Scientist: A tyrosine on a helix stands out in this site on IscX, an Fe-S cluster assembly protein from Bacteroidota.

The target sequence is: MNHFEPPIKWSDHEDVAMALYEKFGDDFTEAKIYRIRFTELIDWVLSLPNFEGTREQANEGHLEQIQAKWVYEWRDNQ

The starting antibody Fv is: VH: QVQLVQSGAEVKKPGASVKVSCKAFGYTFTNYNIHWVRQAPGQGLEWVGWIDFNSGETNYAQKFQGRVTMTRDTSISTAYMELSRLRSDDTAVYYCARMGVFDEDAHIWGQGTMVTVSS VL: DIQMTQSPSSVSASVGDRVTIACRASESTFGILNWYQQRPGKAPQLLIYAASLLHSGVPSRFSGSGSGTDFTLTINSLQPEDFATYYCQQRYDGFYTFGGGTKLEIK

The predicted pose of the binder on its target:
Amino acid sequence: MNHFEPPIKWSDHEDVAMALYEKFGDDFTEAKIYRIRFTELIDWVLSLPNFEGTREQANEGHLEQIQAKWVYEWRDNQ
Amino acid sequence: QVQLVQSGAEVKKPGASVKVSCKAFGYTFTNYNIHWVRQAPGQGLEWVGWIDFNSGETNYAQKFQGRVTMTRDTSISTAYMELSRLRSDDTAVYYCARMGVFDEDAHIWGQGTMVTVSS
Amino acid sequence: DIQMTQSPSSVSASVGDRVTIACRASESTFGILNWYQQRPGKAPQLLIYAASLLHSGVPSRFSGSGSGTDFTLTINSLQPEDFATYYCQQRYDGFYTFGGGTKLEIK
């Protein structure tokens, strides 16, 4: 099923972070976000609707940016 | 256990180049950045840049742009930093490091490589 | 580029004292602020990540706080092994910046 929005990629850090915040909600707190292992975060991003990317394209820099933007998204919605 | 082991100390004259190596042992996430940080004697830490070990993409601090080149050889799990047109104020210990925060066990520093630039 | 200003540049204290070290970023960012400890002749080691979270194995006498542009590292009840230099470090847009460091010396 096609979505109305463009696909999101590893480099779309804000869009990925918004999708993760929508998925996990307020109970997945700032402290929990910073304790995620790389393999967990990669699996969750690859599972997002409208995500186009591969595990091999996952990069430590992308993951760190996504984590930071997710913390900001969580903070901004408190 | 992840470990970063660096090449030995270097003594260079002004105007020369130096190439420092950083070999990774143990657990390896396939797409990690290796950072280079230097510390002149008695001074603070100064970030030089990073290299994405898988893609070879680099990002350098503005101060070093044009003089530093970071490379890697994935077949031997080794990253390199080359600094050209050396000056006496490039005398420092040069560290390689992983500075990620996701995986606490992957936050590690090499032992450092002393580079001395003198006439 | 983000500038990180640490204060004080040095502090003398005794075992058992409480010490607070400040770090100020020139801009408010989404970057992650970390604190590092460096003992003489050794590579830096991570103490605190994401402003307030202790790295594995770090004693609870260390704590971090702050957000936006103003951050602090607090050491309660100093121990002999805590005499070292402390650096804050922030990431912004793929660039990394260390503060100038705070040397903690025995009084």

How do they meet?

Colleague: Every structure and binding outcome here is computed from modelled interfaces, and none is measured. Numbering is sequential along each chain; binder residues carry VH or VL, and the rest are the target's.

That tyrosine, Tyr34, lies against VL Ile32, VL Tyr49, VL Ala50 and VL Leu53. VH Phe102 nestles among Phe38, Leu41, Leu63, Glu64 and Gln67. Salt bridges join VH Arg98 to Glu60 and VL Arg91 to Glu64. Each round starts from the best design so far and is judged against it.

Scientist: What does VH Phe102 to Tyr do?

Colleague: The predicted effect is negative, so Phe stays. The mutant has no reliable pose to explain why. Perhaps the added hydroxyl is hard to accommodate where this CDR-H3 ring meets the nonpolar Phe38, Leu41 and Leu63.

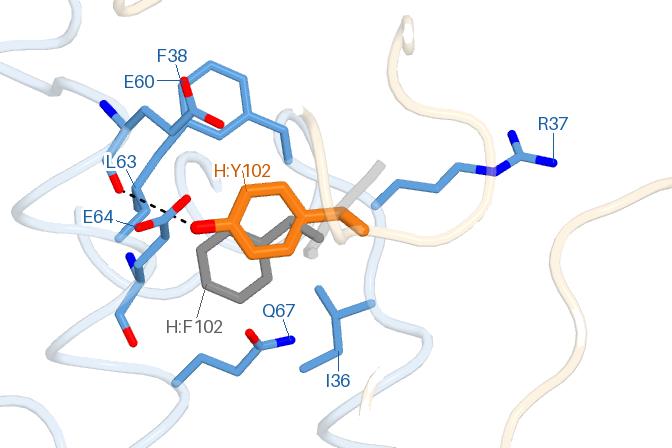
VH Phe102 to Tyr, with the old side chain gray, the new one orange, and target residues including Phe38, Leu63 and Glu64 blue. These views use one predicted model apiece and draw its polar contacts as dashes; the text follows the consensus of the predictions, so the two can differ.

Scientist: And VL Phe30 to Val with VL Leu53 to Gln?

Colleague: The predicted effect is neutral, and neither is kept. In CDR-L1, VL Phe30 touches only Tyr72, whereas Val also reaches Tyr34, Ala68 and Val71 and hydrogen-bonds to Tyr34 through its backbone. In CDR-L2, VL Gln53 leaves Tyr34 for Arg35. Touching more residues need not improve a design.

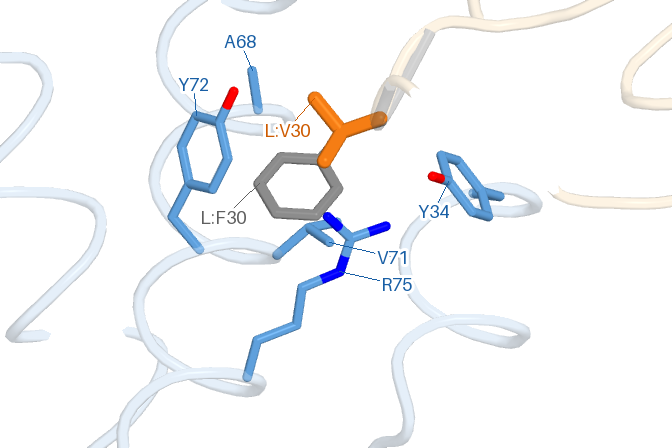
VL Phe30 to Val near Tyr34, Ala68, Val71 and Tyr72, with the old binder laid onto the new pose.

Scientist: What about VH Asn33 to His with VL Arg91 to Asn?

Colleague: The prediction is essentially unchanged, so the starting design stands. VH His33 keeps the backbone hydrogen bond to Glu60, packs against that residue and bonds to the Gly61 backbone. VL Asn91 replaces the Glu64 salt bridge with a hydrogen bond, and VH Arg98 loses its bridge too. Gains and losses may cancel.

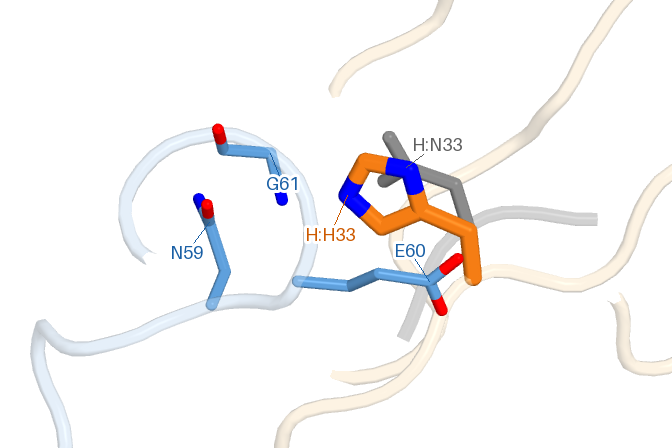
VH Asn33 to His beside Asn59, Glu60 and Gly61.

Scientist: Suppose the mutations are VH Arg98 to Lys and VL Arg91 to Thr.

Colleague: Their predicted effect is neutral, and they are set aside. Both salt bridges vanish: VH Lys98 has no lasting contact, and VL Thr91 only grazes Glu64. A new backbone hydrogen bond from VH Gly100 to Glu60 may compensate in part.

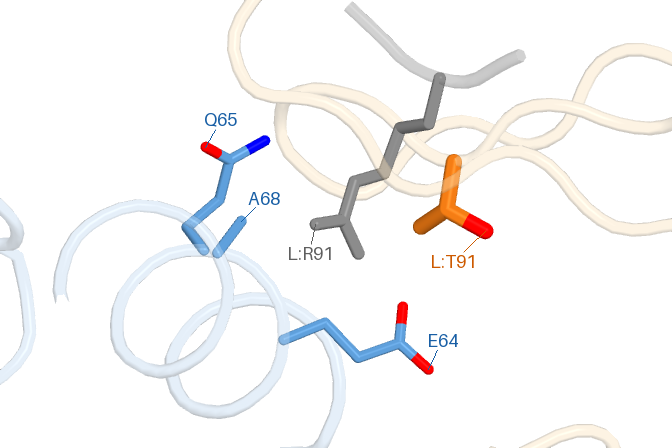
VL Arg91 to Thr with Glu64, Gln65 and Ala68.

Scientist: How does VH Asn33 to Ile fare?

Colleague: It has a negative predicted effect and is dropped. This CDR-H1 residue bonds to Glu60 through its backbone, which Ile could in principle do too. The mutant's pose is too uncertain to reveal the cause.

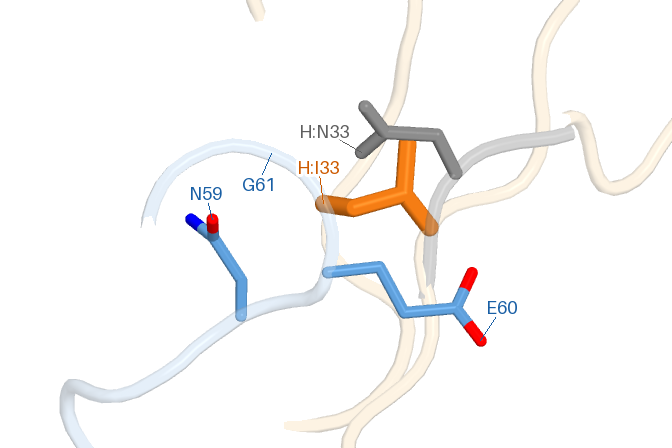
VH Asn33 to Ile beside Asn59, Glu60 and Gly61.

Scientist: What comes of VH Asp103 to Asn with VL Phe30 to Ile?

Colleague: A neutral predicted effect, so neither is retained. VH Asp103 only brushes Phe38 here, and Asn finds no stable partner. VL Ile30 keeps Tyr72 and picks up Ala68, but VL Ile32 loses Ala68, and the Glu60 salt bridge goes. It looks like a reshuffling of contacts.

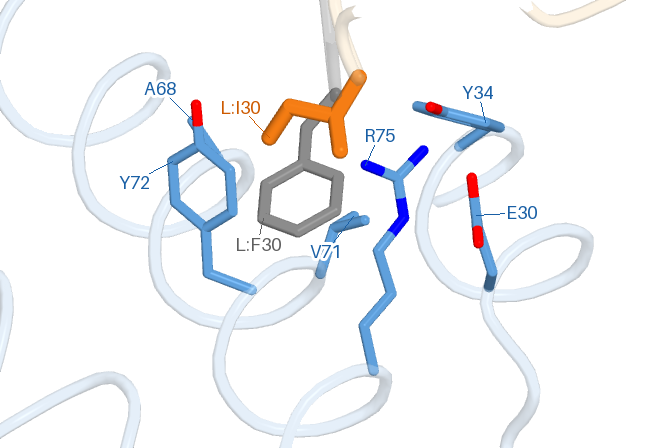
VL Phe30 to Ile near Tyr34, Ala68 and Tyr72, with the old binder laid onto the new pose.

Scientist: And VL Phe30 to Ile with VL Tyr49 to Val?

Colleague: The predicted effect is positive, making this the best design so far. Smaller aliphatic side chains replace the rings and keep their partners: Tyr72 for VL Ile30, and Tyr34 for the framework residue VL Val49. VL Ala50 loses its contact with Tyr34. These contacts don't explain the gain, and neither mutation can be credited alone. Both carry forward.

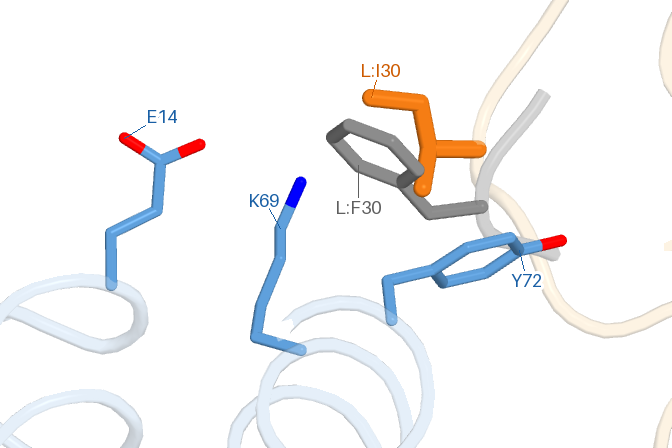
VL Phe30 to Ile with Glu14, Lys69 and Tyr72.

Scientist: What does VL Arg91 to Asn do on that background?

Colleague: Its predicted effect is strongly positive, and it joins the best design so far. In CDR-L3, Arg packs against Glu64 and pairs with its charge, while Asn merely skims Gln65. The gains appear elsewhere: the VL Ile30 backbone bonds to Lys69, VL Ser52 bonds to Arg75, and VL Leu53 reaches Val71.

Removing the long side chain plausibly lets VL settle along that helix. Context seems to matter, since the same mutation is neutral on the starting design when paired with VH His33.

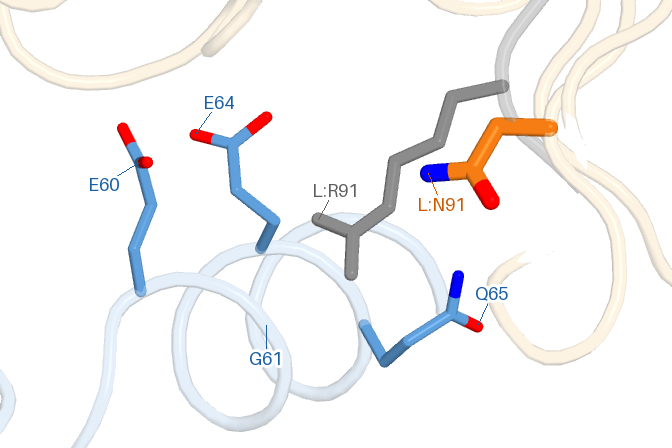
VL Arg91 to Asn with Glu60, Gly61, Glu64 and Gln65.

Scientist: What about VH Phe29 to Glu with VH Asn33 to Leu?

Colleague: Together their predicted effect is negative, so both are discarded. VH Phe29 has no persistent contact at this stage, and Glu hardly reaches Thr39. VH Leu33 keeps the backbone bond to Glu60 and adds packing against Gly61. Elsewhere, VH Asp103 loses the packing it now has against Arg37. That may contribute, but the blame cannot be divided between the mutations.

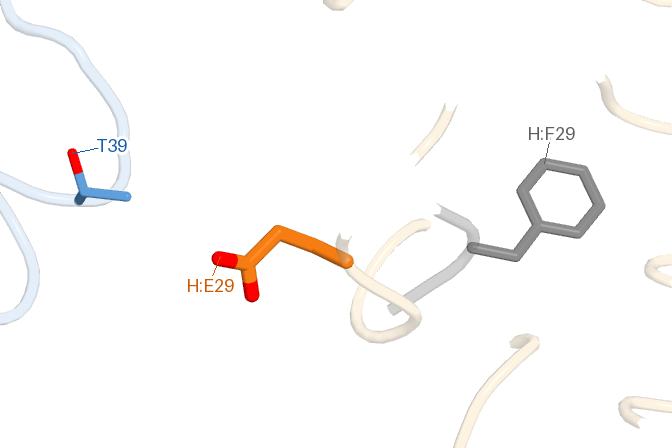
VH Phe29 to Glu near Thr39, with the old binder laid onto the new pose.

Scientist: And VH Arg98 to His with VL Leu53 to Lys?

Colleague: The predicted effect is strongly negative, and the pair is rejected. VH His98 gives up the Glu60 salt bridge, while VL Lys53 loses the leucine's contacts with Glu30, Tyr34 and Val71. The binder shifts, and VL Val49 parts from Tyr34. Losing the charge pair could be costly, as could putting a charge where a nonpolar side chain sits; this round doesn't separate them.

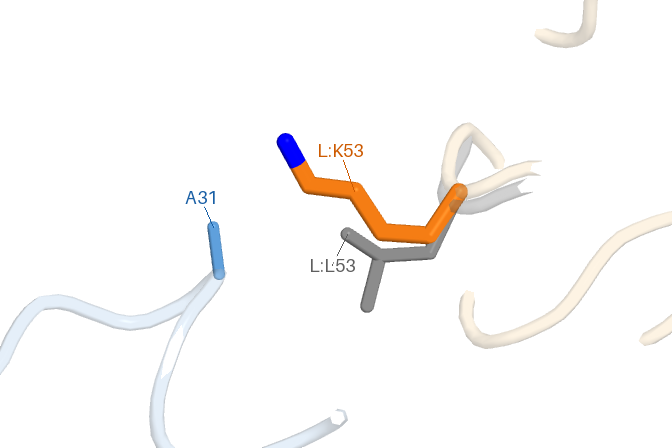
VL Leu53 to Lys near Ala31, with the old binder laid onto the new pose.

Scientist: How about VH Phe102 to Leu?

Colleague: That has a large negative predicted effect, so Phe remains. The ring now lies against Tyr34, Glu64, Gln67 and Ala68, with a backbone hydrogen bond to Glu64. Leu still touches Glu64 and Gln67 but trades Tyr34, Ala68 and that bond for Phe38, Leu41 and Leu63. Hydrophobicity alone apparently cannot replace the broad, flat ring.

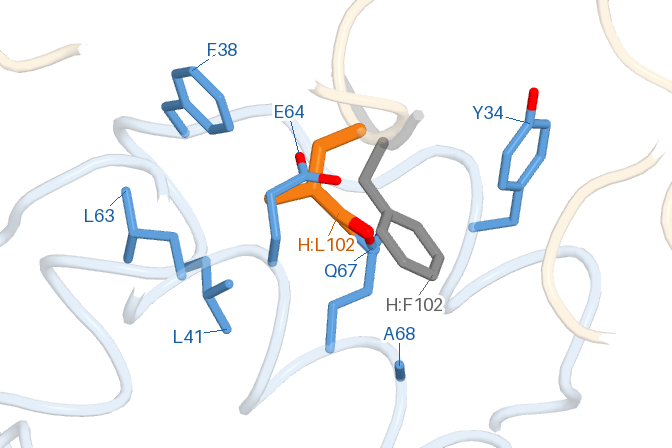
VH Phe102 to Leu among Tyr34, Phe38, Leu41, Leu63, Glu64, Gln67 and Ala68.

Scientist: What happens with VL Asn91 to Leu?

Colleague: The effect is predicted to be negative, and Asn stays. The faint contact with Gln65 disappears, and VH Asp103 stops packing against Arg37. A bulkier, nonpolar residue may sit poorly near this polar stretch of helix, though the direct contacts say little.

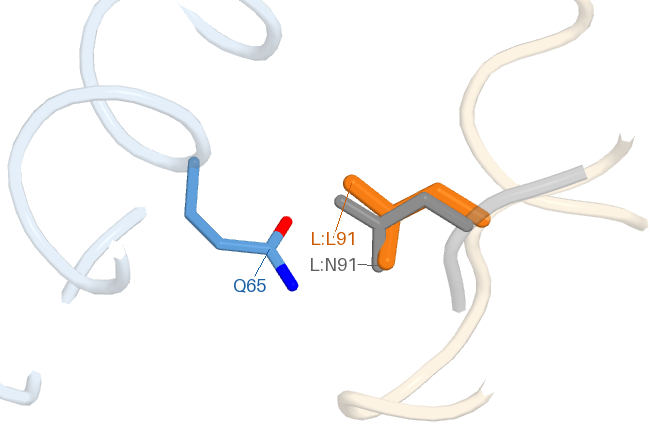
VL Asn91 to Leu near Gln65.

Scientist: And VL Asn91 to Ser?

Colleague: Here the predicted effect is neutral, so Asn is retained. Ser makes no sustained contact with the target, which suggests that touching Gln65 is dispensable. Taken with Arg and Leu, this points to a preference for something small and polar on this background.

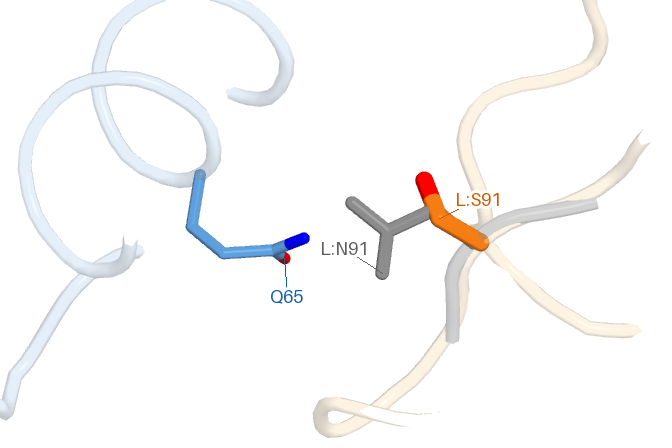
VL Asn91 to Ser near Gln65.

Scientist: What does VL His55 to Lys do?

Colleague: Its predicted effect is negative, and it is not adopted. This CDR-L2 histidine hydrogen-bonds to Tyr34, which Lys scarcely touches. The compact ring probably holds a bonding atom in place better than a long, flexible chain can.

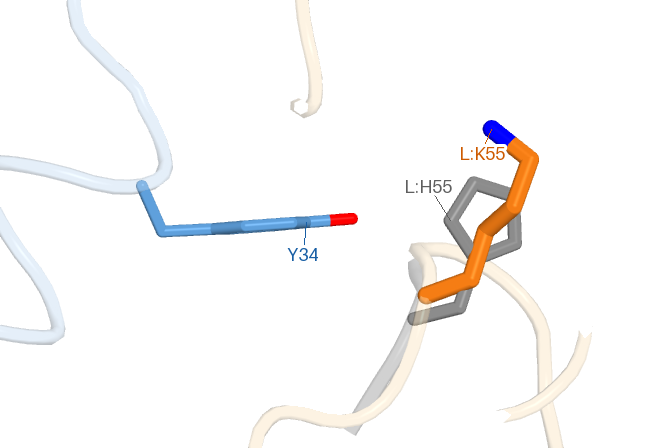
VL His55 to Lys beside Tyr34.

Scientist: What about VH Phe102 to Tyr on the best design so far?

Colleague: The predicted effect is strongly negative, leaving Phe in place. Tyr retains Tyr34, Glu64 and Gln67 and adds Phe38, but loses Ala68 and the backbone bond to Glu64. Its neighbor VH Asp103 also stops packing against Arg37 and Phe38. I infer that even an extra hydroxyl disturbs how this loop fits.

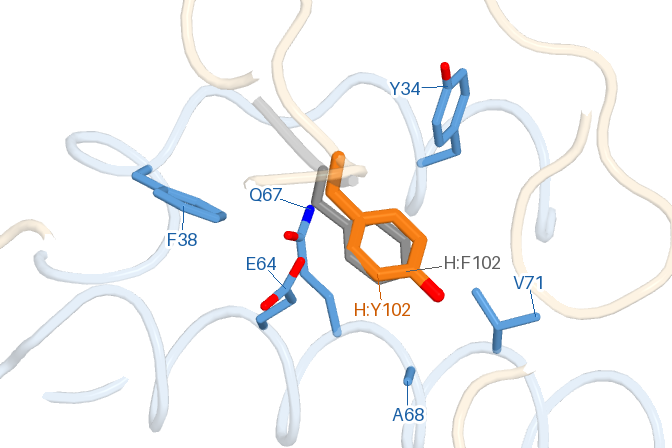
VH Phe102 to Tyr among Tyr34, Phe38, Glu64, Gln67 and Ala68.

Scientist: And VH Val101 to His with VH Asp103 to Val?

Colleague: The pair has a strongly negative predicted effect and goes no further. VH His101 gains packing against Tyr34 and Glu64 and a bond to Gln67, but lacks the valine's backbone bond to Glu64. VH Asp103 forms a salt bridge with Arg37 and a hydrogen bond to the Phe38 backbone; a Val side chain can do neither and rests against Arg35. The binder moves, and VH Phe102 loses Tyr34 and Ala68. Either mutation could be responsible.

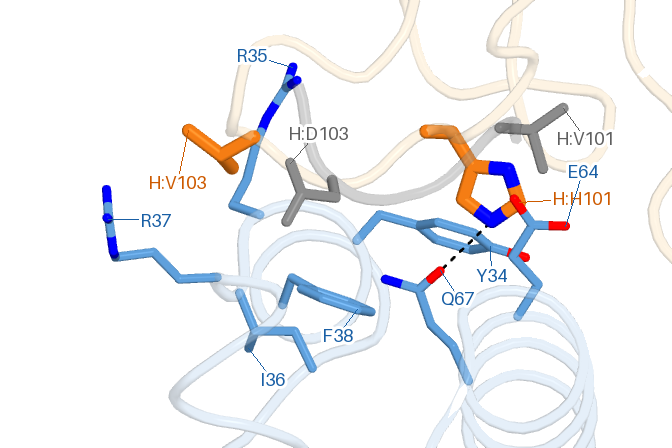
VH Val101 to His and VH Asp103 to Val with Tyr34, Arg35, Arg37, Phe38, Glu64 and Gln67.

Scientist: What follows from VH Phe102 to Gln with VL Leu53 to Trp?

Colleague: A large negative predicted effect, so neither is kept. VH Gln102 abandons the ring's partners, touching Phe38 and bonding to the Ile36 backbone instead. VL Trp53 keeps Tyr34 but exchanges Glu30 and Val71 for Arg35, and the pose changes. This fits the other replacements of VH Phe102, although the bulk of Trp may contribute.

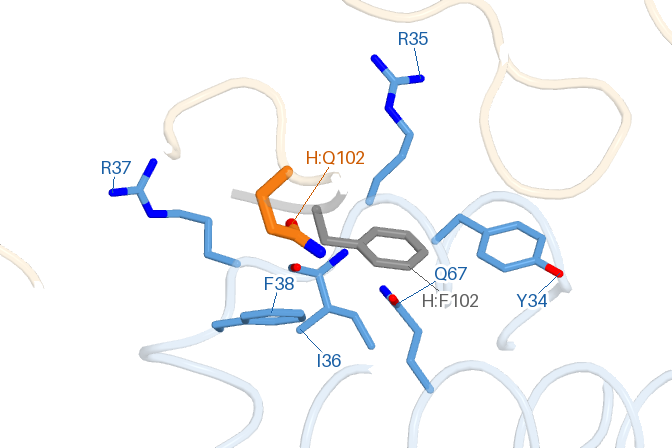
VH Phe102 to Gln near Tyr34, Ile36, Phe38 and Gln67, with the old binder laid onto the new pose.

Scientist: How about VH Val101 to Tyr with VH Asp103 to Ile?

Colleague: The predicted effect is strongly negative, and both are dropped. VH Tyr101 preserves the backbone bond to Glu64 and adds packing there, while VH Ile103 leaves Arg37 and Phe38 for Arg35. The binder repositions, and VH Phe102 loses Tyr34, Ala68 and its bond to Glu64. Both rounds that make VH Asp103 hydrophobic suggest its carboxylate matters, but both also change VH Val101.

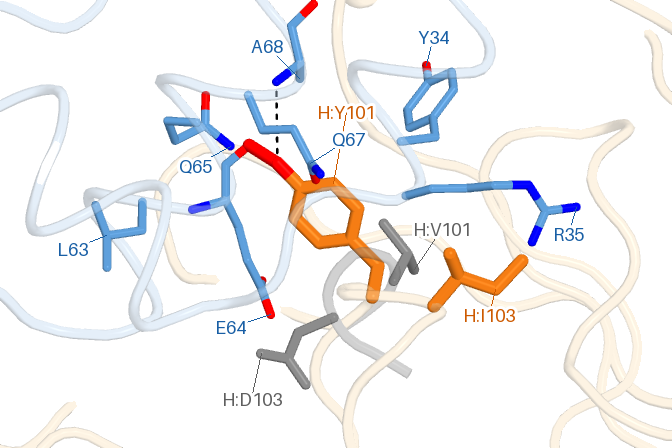
VH Val101 to Tyr and VH Asp103 to Ile with Tyr34, Arg35, Glu64 and Ala68.

Scientist: Which design is best overall?

Colleague: The one carrying VL Phe30 to Ile, VL Tyr49 to Val and VL Arg91 to Asn. Its predicted binding is far better than the starting design's, and its interface is modelled with confidence.

Its sequence is: VH: QVQLVQSGAEVKKPGASVKVSCKAFGYTFTNYNIHWVRQAPGQGLEWVGWIDFNSGETNYAQKFQGRVTMTRDTSISTAYMELSRLRSDDTAVYYCARMGVFDEDAHIWGQGTMVTVSS VL: DIQMTQSPSSVSASVGDRVTIACRASESTIGILNWYQQRPGKAPQLLIVAASLLHSGVPSRFSGSGSGTDFTLTINSLQPEDFATYYCQQNYDGFYTFGGGTKLEIK

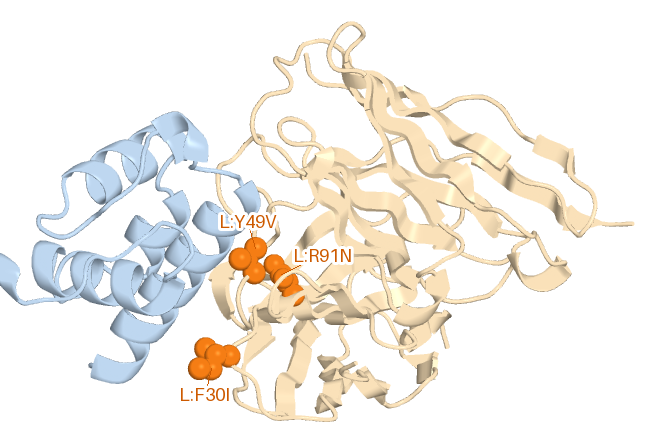
The whole final complex, with the target pale blue, the binder pale orange, and the changed side chains VL Ile30, VL Val49 and VL Asn91 as orange spheres.

Scientist: So what does this target want from a binder?

Colleague: The predictions most clearly favor Phe at VH 102, set against Tyr34, Glu64, Gln67 and Ala68. They also favor VL His55 as a hydrogen-bond partner for Tyr34, and a small polar residue, Asn or Ser, at VL 91, even at the cost of a salt bridge.

With less certainty, because the evidence comes from paired mutations, they favor aliphatic side chains at VL 30 by Lys69 and at VL 49 and VL 53 around Tyr34. The same goes for complementary charges, VH Asp103 facing Arg37 and VH Arg98 facing Glu60. Backbone hydrogen bonds from CDR-H1 to Glu60 and from CDR-H3 to Glu64, along with bonds from CDR-L2 to Arg75, support the modelled fit.

The predictions disfavor Tyr or Leu at VH 102, Ile at VH 33, Lys at VL 55, Arg or Leu at VL 91, and a ring at VH 101 combined with a hydrophobic VH 103.